Recognition of mouse resistin-like alpha by an antibody Fv

The target is resistin-like alpha, a small, cysteine-rich secreted protein of the mouse.

Target sequence: DETIEIIVENKVKELLANPANYPSTVTKTLSCTSVKTMNRWASCPAGMTATGCACGFACGSWEIQSGDTCNCLCLLVDWTTARCCQLS

Its site consists mostly of loops, which offer hydrophobic side chains and exposed backbone, with neighbouring strands at the edge. The binder is an antibody Fv.

Starting design: VH: QVQLVQSGAEVKKPGASVKVSCKASGYTFTDDAIHWVRQAPGQGLEWMGYIYPEKGITKYNEKFKGKATMTSDTSASTAYMELSSLRSDDTAVYYCARTKYEEPKIDYWGQGTTVTVSS VL: DIVMTQSPSTLSASVGDRVTITCKASQSISKSLAWYQQKPGKAPKLLISDATNLQSGVPSRFSGSGSGTEFTLTISSLQPDDFATYFCQQSGGGTVTFGQGTKLEIK

Folding the sequences together gives this model.
């Protein structure tokens, strides 16, 4: 009884002390960049997601299409910026 | 119903000035932009600029800077466009037209004001 | 300055014909293009915004296509009411420029 408990405890310690018994952890890094165009549309580079948009002309009306493209909905917008991010 | 009603036809001599009005109804005047567009006889459309009354913003086509002055009177829901130092080649129909703030289009137009400059 | 060039300048066609009018921009304007119809003595009428969006009350025989620098307006089956002058209009970059116009005449 005490012997079985010691064996199990030692085996658990042995397994926890070995990094090979842990699942591989892939550390993902959030990388972000901004893409600015001088029109109503700004698209993120391939593999990146638009996480937000900024519009000139104080335009507060915008949308994200296909997850990667900002569209500022005011006709008189003179620039659009997409905030693009990816986990890698 | 959105309406833009412009002032009547004008006949002017070279060197004079003219002020065209555009009275808006059926929407909130201050929220939207008013464009001015001219069309000389037999010619195409030429954008002159816009005024955005709420933001106090005007933008002019470079061709018309110093020639055109766009203003508005919010209490009268009226936009104005003044042309100075008129020449015979300023003879044209002048339109006002609206862009709703959040829409990417110029959707309603006034009936046009004919300005004739002749000696 | 973005220059908008329409072709053809004049187009003759018959009722029932399919016609296409082309508008080219001197630099990319993405989809910031509109089409207008104008009849003599009247203000322009908006047909299509953002290259492809048909305006309410405009017949479905009108359609637009294109992105970037080349755009088309198509009328699938001409009606008598469609004989007019057509303009494209860009708004990319906070300014507005019209094409020179295309006059659509009865053949």
């Amino acid at each position: 009884d005490e012997t079985i408990e010691i064996i199990v405890e030692n085996k658990v310690k042995e397994l926890l002390a070995n990094p090979a018994n842990y699942p591989s952890t892939v550390t993902k890094t959030l990388s972000c960049t901004s893409v600015k165009t001088m029109n109503r549309w700004a698209s993120c580079p391939a593999g990146m997601t638009a996480t937000g948009c900024a519009c000139g002309f104080a335009c507060g009306s915008w949308e994200i299409q296909s997850g990667d493209t900002c569209n500022c909905l005011c006709l008189l917008v003179d620039w659009t910026t997409a905030r693009c991010c990816q986990l890698s | 119903q959105v309406q833009l009603v412009q002032s009547g036809a004008e006949v002017k001599k070279p060197g004079a000035s003219v002020k065209v009005s555009c009275k808006a109804s059926g929407y909130t005047f201050t929220d939207d932009a008013i464009h001015w567009v001219r069309q000389a006889p037999g010619q195409g459309l030429e954008w002159m600029g816009y005024i955005y009354p709420e933001k106090g913003i005007t933008k002019y086509n470079e061709k018309f800077k110093g020639k055109a002055t766009m203003t508005s009177d919010t209490s009268a829901s009226t936009a104005y466009m003044e042309l100075s130092s008129l020449r015979s080649d300023d003879t044209a129909v002048y339109y006002c037209a609206r862009t709703k703030y959040e829409e990417p289009k110029i959707d309603y137009w006034g009936q046009g004001t004919t300005v004739t400059v002749s000696s | 300055d973005i220059v908008m060039t329409q072709s053809p300048s004049t187009l003759s066609a018959s009722v029932g014909d399919r016609v296409t009018i082309t508008c080219k921009a001197s630099q990319s304007i993405s989809k910031s293009l509109a089409w207008y119809q104008q009849k003599p003595g009247k203000a322009p009428k908006l047909l299509i915004s953002d290259a492809t969006n048909l305006q309410s009350g405009v017949p479905s025989r009108f359609s637009g296509s294109g992105s970037g620098t080349e755009f088309t307006l198509t009328i699938s089956s001409l009606q008598p009411d469609d004989f007019a002058t057509y303009f494209c209009q860009q708004s990319g970059g906070g300014t507005v420029t019209f094409g020179q116009g295309t006059k659509l005449e009865i053949k």

Binder residues carry the prefix H: for the heavy chain or L: for the light chain, and unprefixed residues belong to the target. Numbering runs sequentially along each chain and follows no antibody scheme. All structures are computer models, and the binding effects are predicted from them rather than measured.

At the start, H:Tyr50, H:Tyr52 and H:Ile57 gather around Phe57, with H:Tyr50 also reaching Leu76. H:Thr99, H:Ile106 and L:Ser91 meet Leu75, while L:Ser30 and L:Lys31 lie against Trp41. L:Asp50 forms a salt bridge with Arg40. Each variant is built on, and compared with, the best design so far, called the current lead.

1. For H:p.Ile57Leu, H:p.Thr99Asn, L:p.Gly92Ala and L:p.Gly93Asp together, predicted binding is flat. The heavy-chain replacements keep their respective contacts with Phe57 and Leu75. In CDR-L3, L:Ala92 gains a backbone-to-backbone hydrogen bond with Arg40, while L:Asp93 stays peripheral. H:Tyr52 leaves Phe57 and H:Tyr101 loses its bond to Ala58, so gains and losses may cancel. The starting design remains the lead.

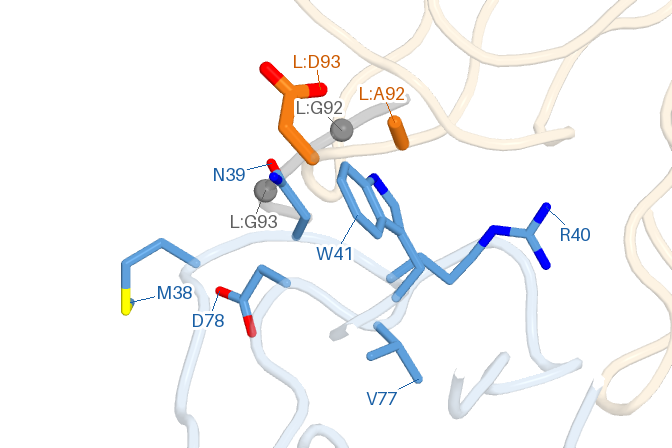
L:p.Gly93Asp and L:p.Gly92Ala near Met38, Asn39, Arg40 and Trp41, with old side chains gray, new ones orange and target residues blue. Each close-up shows one of several predicted models, with close polar atoms joined by dashes; some don't hold up in repeat predictions, and the text doesn't count them.

2. The H:p.Tyr101Met variant is expected to bind on par with the current lead and is set aside. This CDR-H3 residue trades a hydrogen bond to the Ala58 backbone for contact with Phe57. Nonpolar packing by methionine apparently makes up for the polar bond.

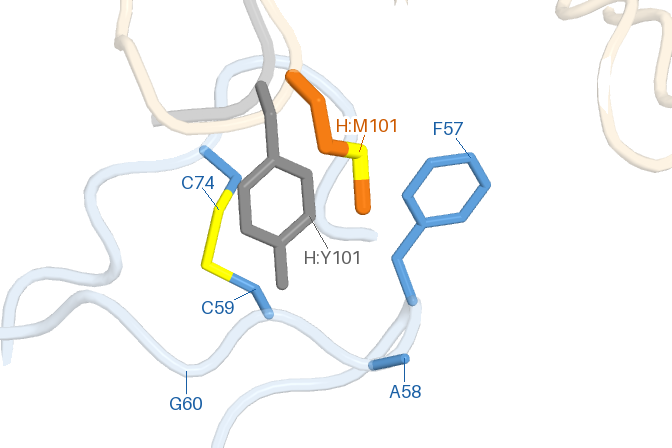
H:p.Tyr101Met with Phe57, Ala58, Cys59, Gly60 and Cys74.

3. H:p.Lys55Asp is predicted to be a neutral change and is not retained. The CDR-H2 lysine only grazes Ala58, and aspartate finds no lasting partner. Tolerance of a charge reversal suggests that this edge position contributes little here.

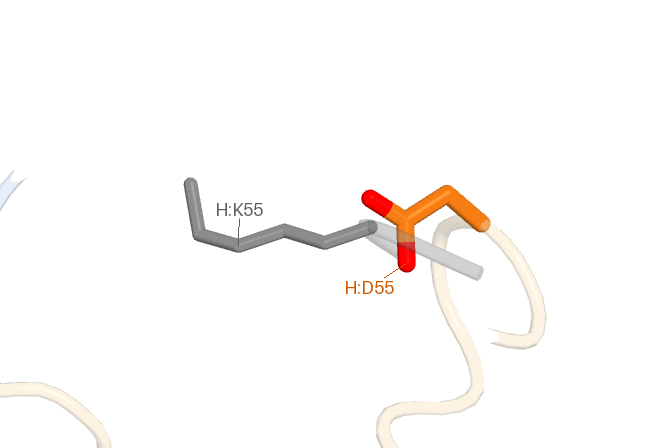
H:p.Lys55Asp, with the old binder laid onto the new pose and no target residue near enough to draw.

4. With H:p.Tyr101Ser introduced, predicted affinity falls, and the lead stands. Tyrosine bonds to the Ala58 backbone, but the serine variant cannot be placed reliably, so its contacts are unknown. Since methionine is tolerated, serine may simply offer too little bulk against this loop.

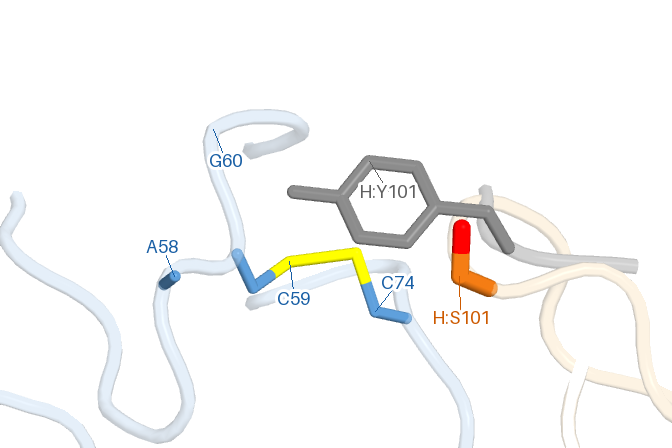
H:p.Tyr101Ser with Ala58, Cys59, Gly60 and Cys74.

5. Introduced together, H:p.Tyr50Met, H:p.Thr99Asn, L:p.Ser30Arg and L:p.Gly92Ala are a predicted improvement for binding. H:Met50 preserves contact with Phe57 and Leu76, as H:Asn99 does with Leu75. In CDR-L1, L:Arg30 stays against Trp41 and adds a hydrogen bond to Gln65, a double role suited to a long side chain with a polar tip. L:Ala92, marginal as glycine, now touches Trp41 and pairs backbones with Arg40. H:Trp47 and H:Lys59 also gain contact with Leu76 and Phe57, respectively. All four replacements pass into the new lead, although none can be credited alone.

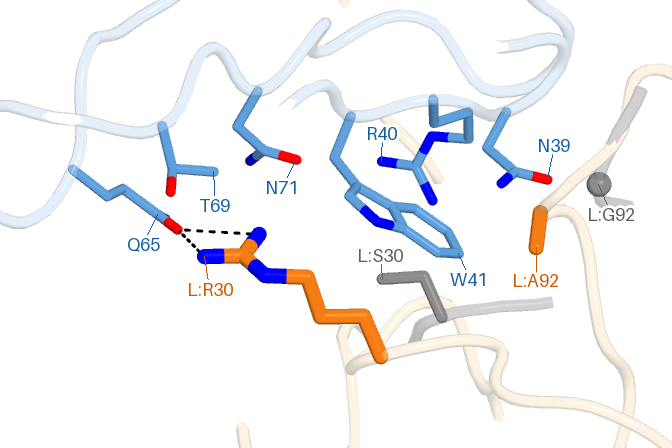
L:p.Ser30Arg and L:p.Gly92Ala near Asn39, Arg40, Trp41 and Gln65.

6. For H:p.Glu102Tyr, predicted binding is down, and the lead is unchanged. In the lead, this CDR-H3 glutamate hydrogen-bonds to the Gly60 backbone and lies against Gly60, Ser61 and Cys74. Tyrosine loses the bond and the Cys74 contact, and L:Ala92 loses its bond to Arg40. A carboxylate, a good acceptor for backbone NH groups, plausibly suits this loop better than a bulky ring.

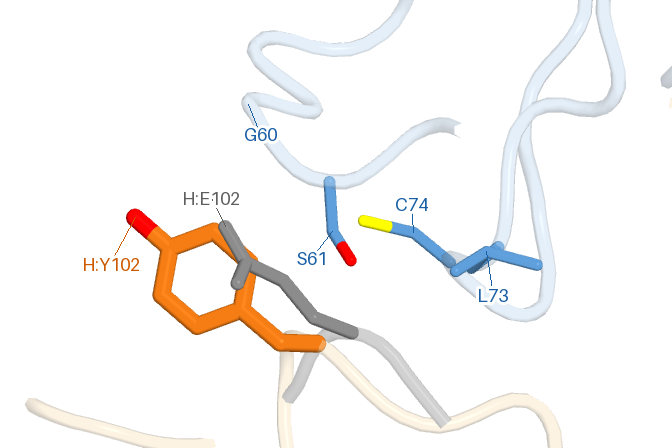
H:p.Glu102Tyr with Gly60, Ser61, Leu73 and Cys74.

7. The L:p.Ser91Val variant is expected to bind far more weakly than the current lead and is dropped. This CDR-L3 serine rests against Leu75 and hydrogen-bonds to Arg40. Valine touches both but has no hydroxyl to make the bond, and the neighbouring bond from L:Ala92 to Arg40 also disappears. The position seems to need a small polar side chain.

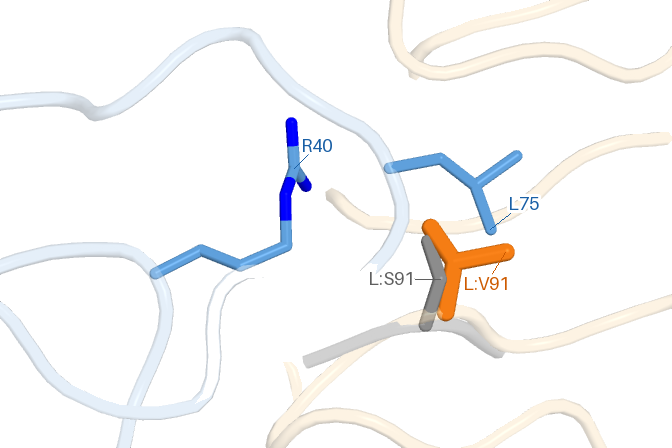
L:p.Ser91Val with Arg40 and Leu75.

8. Combining H:p.Glu102Lys, L:p.Arg30Trp, L:p.Gly93Leu and L:p.Gly94Ile is predicted to give a worse binder, which is not retained. L:Trp30 spreads across Trp41, Gln65, Thr69 and Asn71, and L:Ile94 reaches Phe57, Val77 and Asp78, while L:Leu93 remains marginal. However, H:Lys102 keeps only Ser61, the replaced residues' hydrogen bonds to Gly60 and Gln65 vanish, and H:Met50, H:Ile57 and H:Lys59 leave Phe57. The added bulk apparently cannot offset these losses.

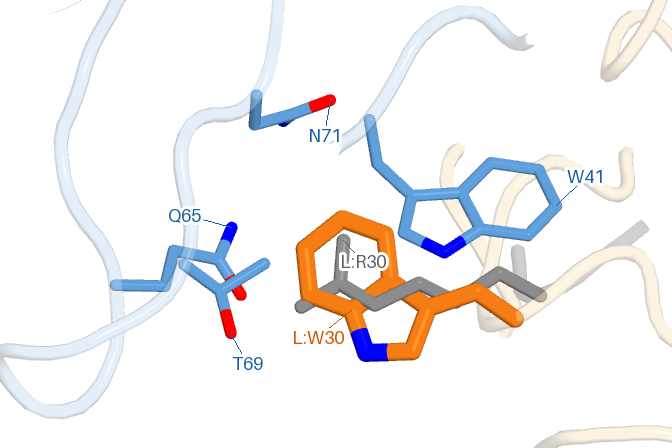
L:p.Arg30Trp with Trp41, Gln65, Thr69 and Asn71.

9. With H:p.Tyr52Thr, H:p.Ile106Glu, L:p.Ser28Val and L:p.Arg30Gln introduced, predicted affinity falls sharply, and the lead stands. In the lead, H:Tyr52 meets Phe57, H:Ile106 meets Leu75, L:Arg30 engages Trp41 and Gln65, and L:Ser28 brushes Trp41. The variant yields no trustworthy arrangement to compare. Placing a charge beside Leu75 could be costly, but that replacement is not tested alone.

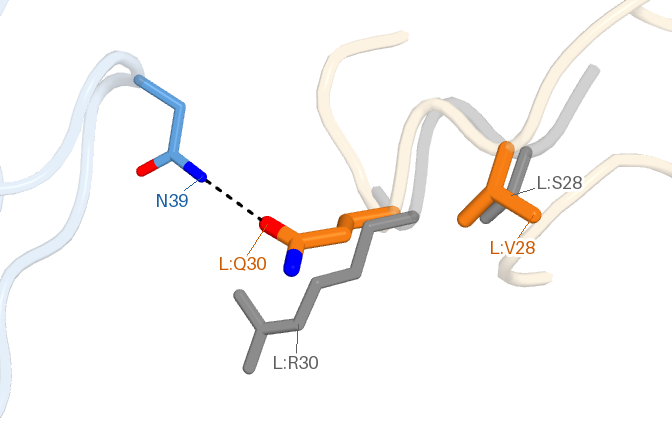
L:p.Arg30Gln and L:p.Ser28Val with Asn39, the old binder laid onto the new pose.

10. Introduced on its own, L:p.Gly93Asp is a predicted improvement and joins the lead. Like glycine, this CDR-L3 aspartate only skims Met38, Asn39 and Val77. Elsewhere, H:Met50 leaves Leu76 and L:Ser91 loses its bond to Arg40, so the contacts do not explain the gain. The same replacement is part of neutral variant 1, a reminder that a group's outcome need not describe each member.

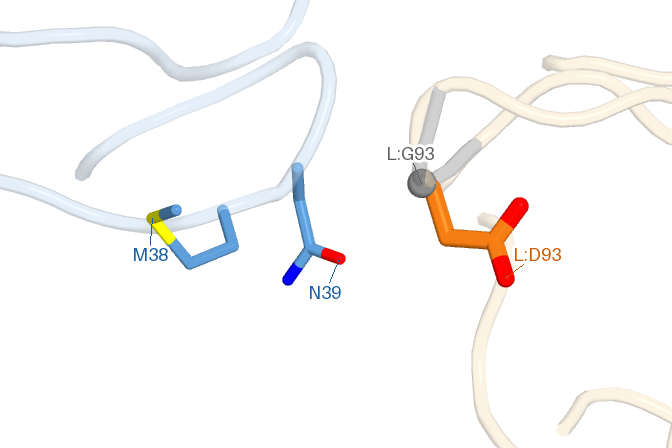
L:p.Gly93Asp with Met38 and Asn39.

11. For H:p.Met50Trp, H:p.Asn99Ile, L:p.Arg30Phe and L:p.Ala92Ser, predicted binding is down steeply, and none is kept. The Fv shifts on the target: H:Trp50 and H:Tyr52 meet Leu76 instead of Phe57, while H:His35 and H:Trp47 lose Leu76. H:Ile99 still touches Leu75. L:Phe30 covers the Trp41 surface without bonding to Gln65, and L:Ser92 keeps the Arg40 bond but loses Trp41. The large indole may force the rearrangement, though its effect is not isolated.

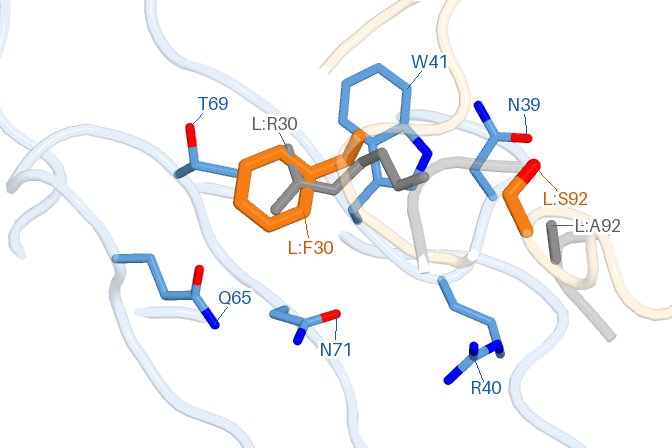
L:p.Arg30Phe and L:p.Ala92Ser near Arg40, Trp41, Gln65, Thr69 and Asn71.

12. The L:p.Gly94Arg variant is expected to bind about as well as the current lead, which stays in place. Where glycine merely skirts Leu76 and Val77, arginine reaches from CDR-L3 to form a salt bridge with Asp78. The cost of desolvating the charges, or the lost contact between H:His35 and Leu76, may absorb the benefit.

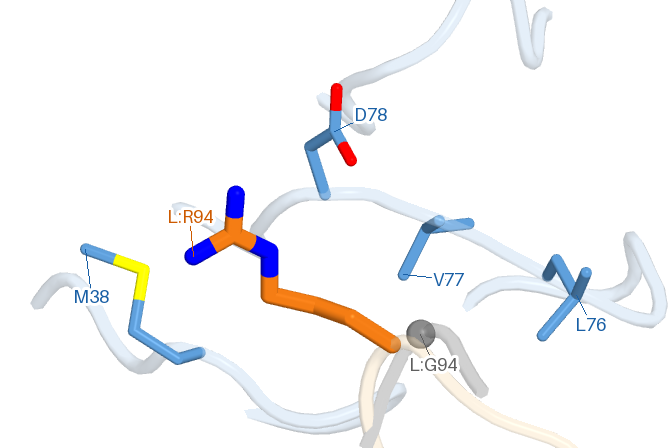
L:p.Gly94Arg with Met38, Leu76, Val77 and Asp78.

13. L:p.Asp50Tyr is predicted to make a worse binder and is set aside. The CDR-L2 salt bridge with Arg40 gives way to glancing contact with Glu63, Gln65 and Leu73. Across the interface, H:Met50 and H:Tyr52 leave Phe57. The simplest inference is that Arg40 favors an acidic partner, which tyrosine cannot supply.

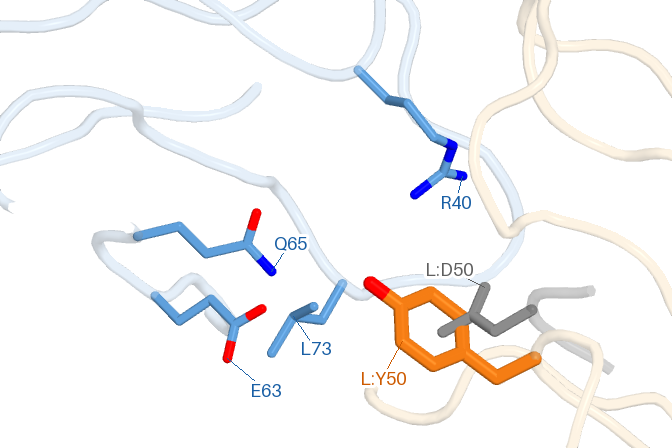
L:p.Asp50Tyr with Arg40, Glu63, Gln65 and Leu73.

14. With L:p.Ser91Met introduced, predicted affinity falls greatly, so serine stays. Serine sits against Leu75, whereas the methionine variant has no dependable placement. Taken with the valine result, this suggests little tolerance for a larger, nonpolar side chain here.

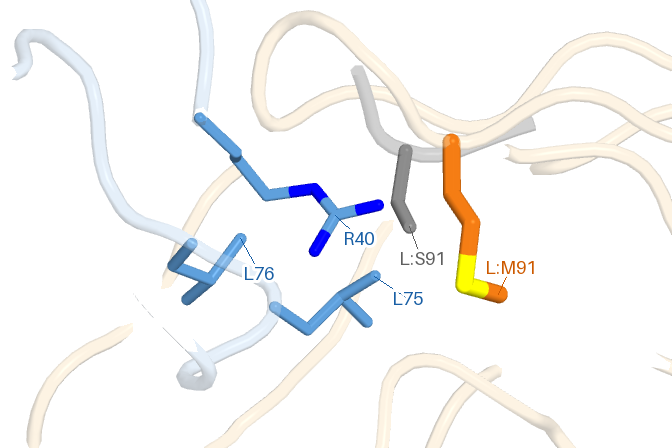
L:p.Ser91Met with Arg40, Leu75 and Leu76.

15. Introduced into this binder, H:p.Tyr101Phe is a predicted improvement and is carried forward. Tyrosine's hydrogen bonds to the Ala58 and Gly60 backbones are lost, but the ring keeps Ala58 and extends its contact to Cys59. H:Met50 regains Leu76, and L:Ser91 bonds to the Leu75 backbone, although H:Tyr52 leaves Phe57 and H:Lys59 loses a salt bridge with Asp78. With methionine tolerated and serine disfavored in place of H:Tyr101, well-fitted nonpolar bulk seems to matter more there than a hydroxyl.

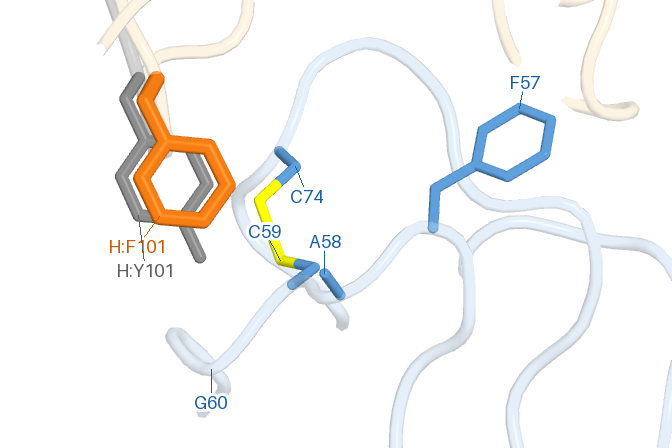
H:p.Tyr101Phe with Phe57, Ala58, Cys59, Gly60 and Cys74.

16. For H:p.Glu103Gln, H:p.Pro104Arg, L:p.Arg30Ser and L:p.Ser91Asp, predicted binding is down by a wide margin, and the lead holds. In the lead, the two CDR-H3 residues only brush the stretch from Leu73 to Leu75, whereas L:Arg30 bonds to Gln65 and L:Ser91 to Leu75. The new complex is too uncertain to interpret. Replacing the sensitive L:Ser91 is a plausible cause, but the other changes may contribute.

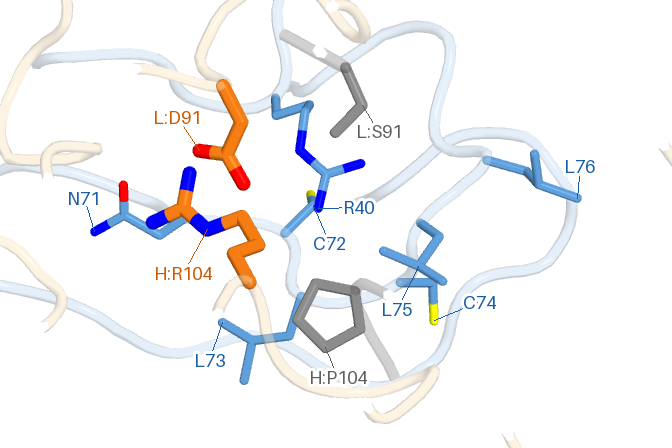
H:p.Pro104Arg and L:p.Ser91Asp with Arg40 and the stretch from Asn71 to Leu76.

17. The variant with H:p.Met50Val, H:p.Lys105Leu, L:p.Ser91Leu and L:p.Gly94Ile is expected to bind far more weakly than the current lead and is dropped. H:Lys105 and L:Gly94 are peripheral in the lead, while H:Met50 spans Phe57 and Leu76 and L:Ser91 holds Leu75. No credible binding geometry emerges. Crowding by L:Leu91 would fit the earlier single replacements, but remains conjecture.

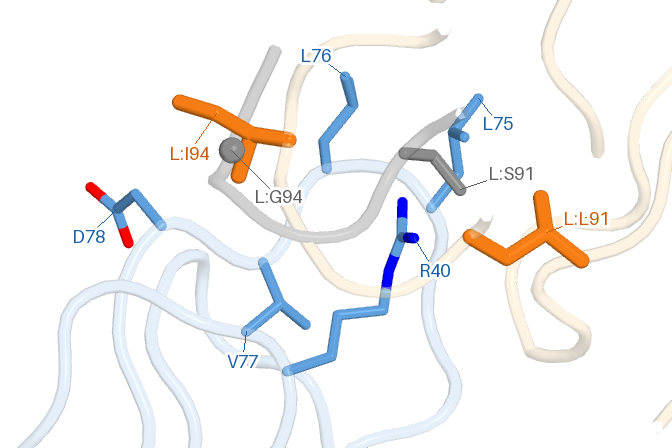
L:p.Gly94Ile and L:p.Ser91Leu with Arg40, Leu75, Leu76, Val77 and Asp78.

18. Combining H:p.Phe101Leu, H:p.Glu102Asp, H:p.Glu103Gln and L:p.Ser91Asp is predicted to give a much worse binder, which is not retained. H:Leu101 loses steady contact with the target, and the shorter H:Asp102 keeps Ser61 but no longer reaches Gly60 or Cys74. H:Gln103 gains a backbone bond with Leu73, and L:Asp91 abandons Leu75 for a salt bridge with Arg40. These new polar links apparently cannot replace the lost fit.

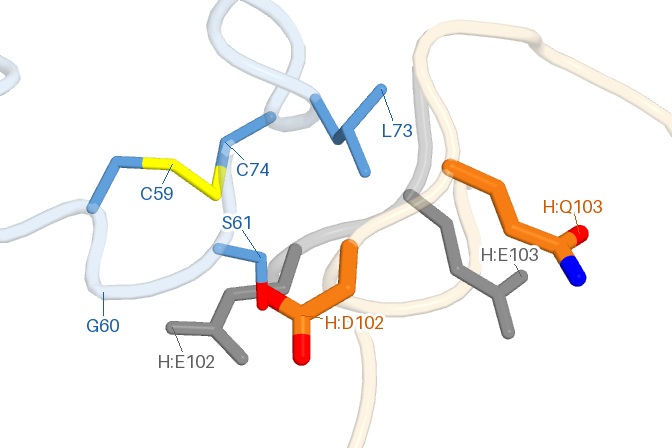
H:p.Glu102Asp and H:p.Glu103Gln with Cys59, Gly60, Ser61, Leu73 and Cys74.

19. With H:p.Asn99Glu, H:p.Glu102Asn, L:p.Arg30Tyr and L:p.Asp93Tyr introduced, predicted affinity falls sharply, and the lead is unchanged. H:Glu99 adds a bond to the Leu75 backbone, but H:Asn102, while bonding to Ser61, loses Gly60 and Cys74. L:Tyr30 meets Asn39 and Trp41 without the Gln65 bond, and L:Tyr93 stays marginal. The Fv shifts and H:Met50 leaves both Phe57 and Leu76, suggesting disruption well beyond the replaced residues.

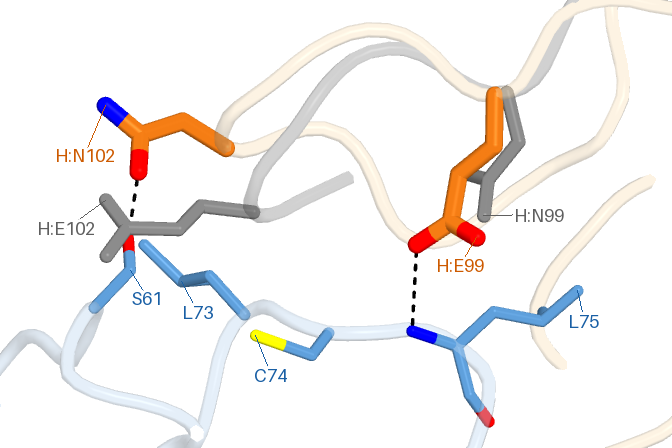
H:p.Glu102Asn and H:p.Asn99Glu with Ser61, Leu73, Cys74 and Leu75, the old binder laid onto the new pose.

The best design overall is variant 15, which carries H:p.Tyr50Met, H:p.Thr99Asn, H:p.Tyr101Phe, L:p.Ser30Arg, L:p.Gly92Ala and L:p.Gly93Asp. It is predicted to bind far better than the starting design, with moderate confidence in its modelled interface.

Final design: VH: QVQLVQSGAEVKKPGASVKVSCKASGYTFTDDAIHWVRQAPGQGLEWMGMIYPEKGITKYNEKFKGKATMTSDTSASTAYMELSSLRSDDTAVYYCARNKFEEPKIDYWGQGTTVTVSS VL: DIVMTQSPSTLSASVGDRVTITCKASQSIRKSLAWYQQKPGKAPKLLISDATNLQSGVPSRFSGSGSGTEFTLTISSLQPDDFATYFCQQSADGTVTFGQGTKLEIK

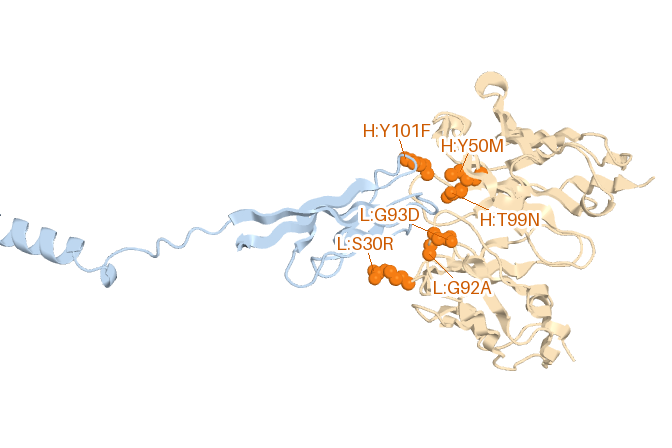
The whole final complex, with the target pale blue, the binder pale orange and side chains that differ from the start as orange spheres.

The predictions favor a binder that closely covers Phe57, Leu75 and Leu76. In the final model, flexible H:Met50 spans Phe57 and Leu76, supported by H:Ile57 and H:Lys59 at the former and by H:His35, H:Trp47 and L:Val96 at the latter. H:Asn99, H:Ile106 and L:Ser91 surround Leu75.

Single replacements give the clearest preferences: a small polar serine at L:91, an acid at L:50 facing Arg40, a glutamate at H:102 reaching the Gly60 and Ser61 backbone, and a nonpolar ring at H:101 against Ala58 and Cys59. Aspartate is favored over glycine at L:93, without an evident contact to explain it. L:Arg30 and L:Ala92 pair contact at Trp41 with hydrogen bonds to Gln65 and Arg40, although their support comes only from combined variants.

The predictions argue most strongly against enlarging L:Ser91. They also disfavor shrinking H:101 to serine and exchanging L:Asp50 or H:Glu102 for tyrosine. Extra bulk or a new salt bridge brings no predicted gain in variants that give up the established fit to the target's loops.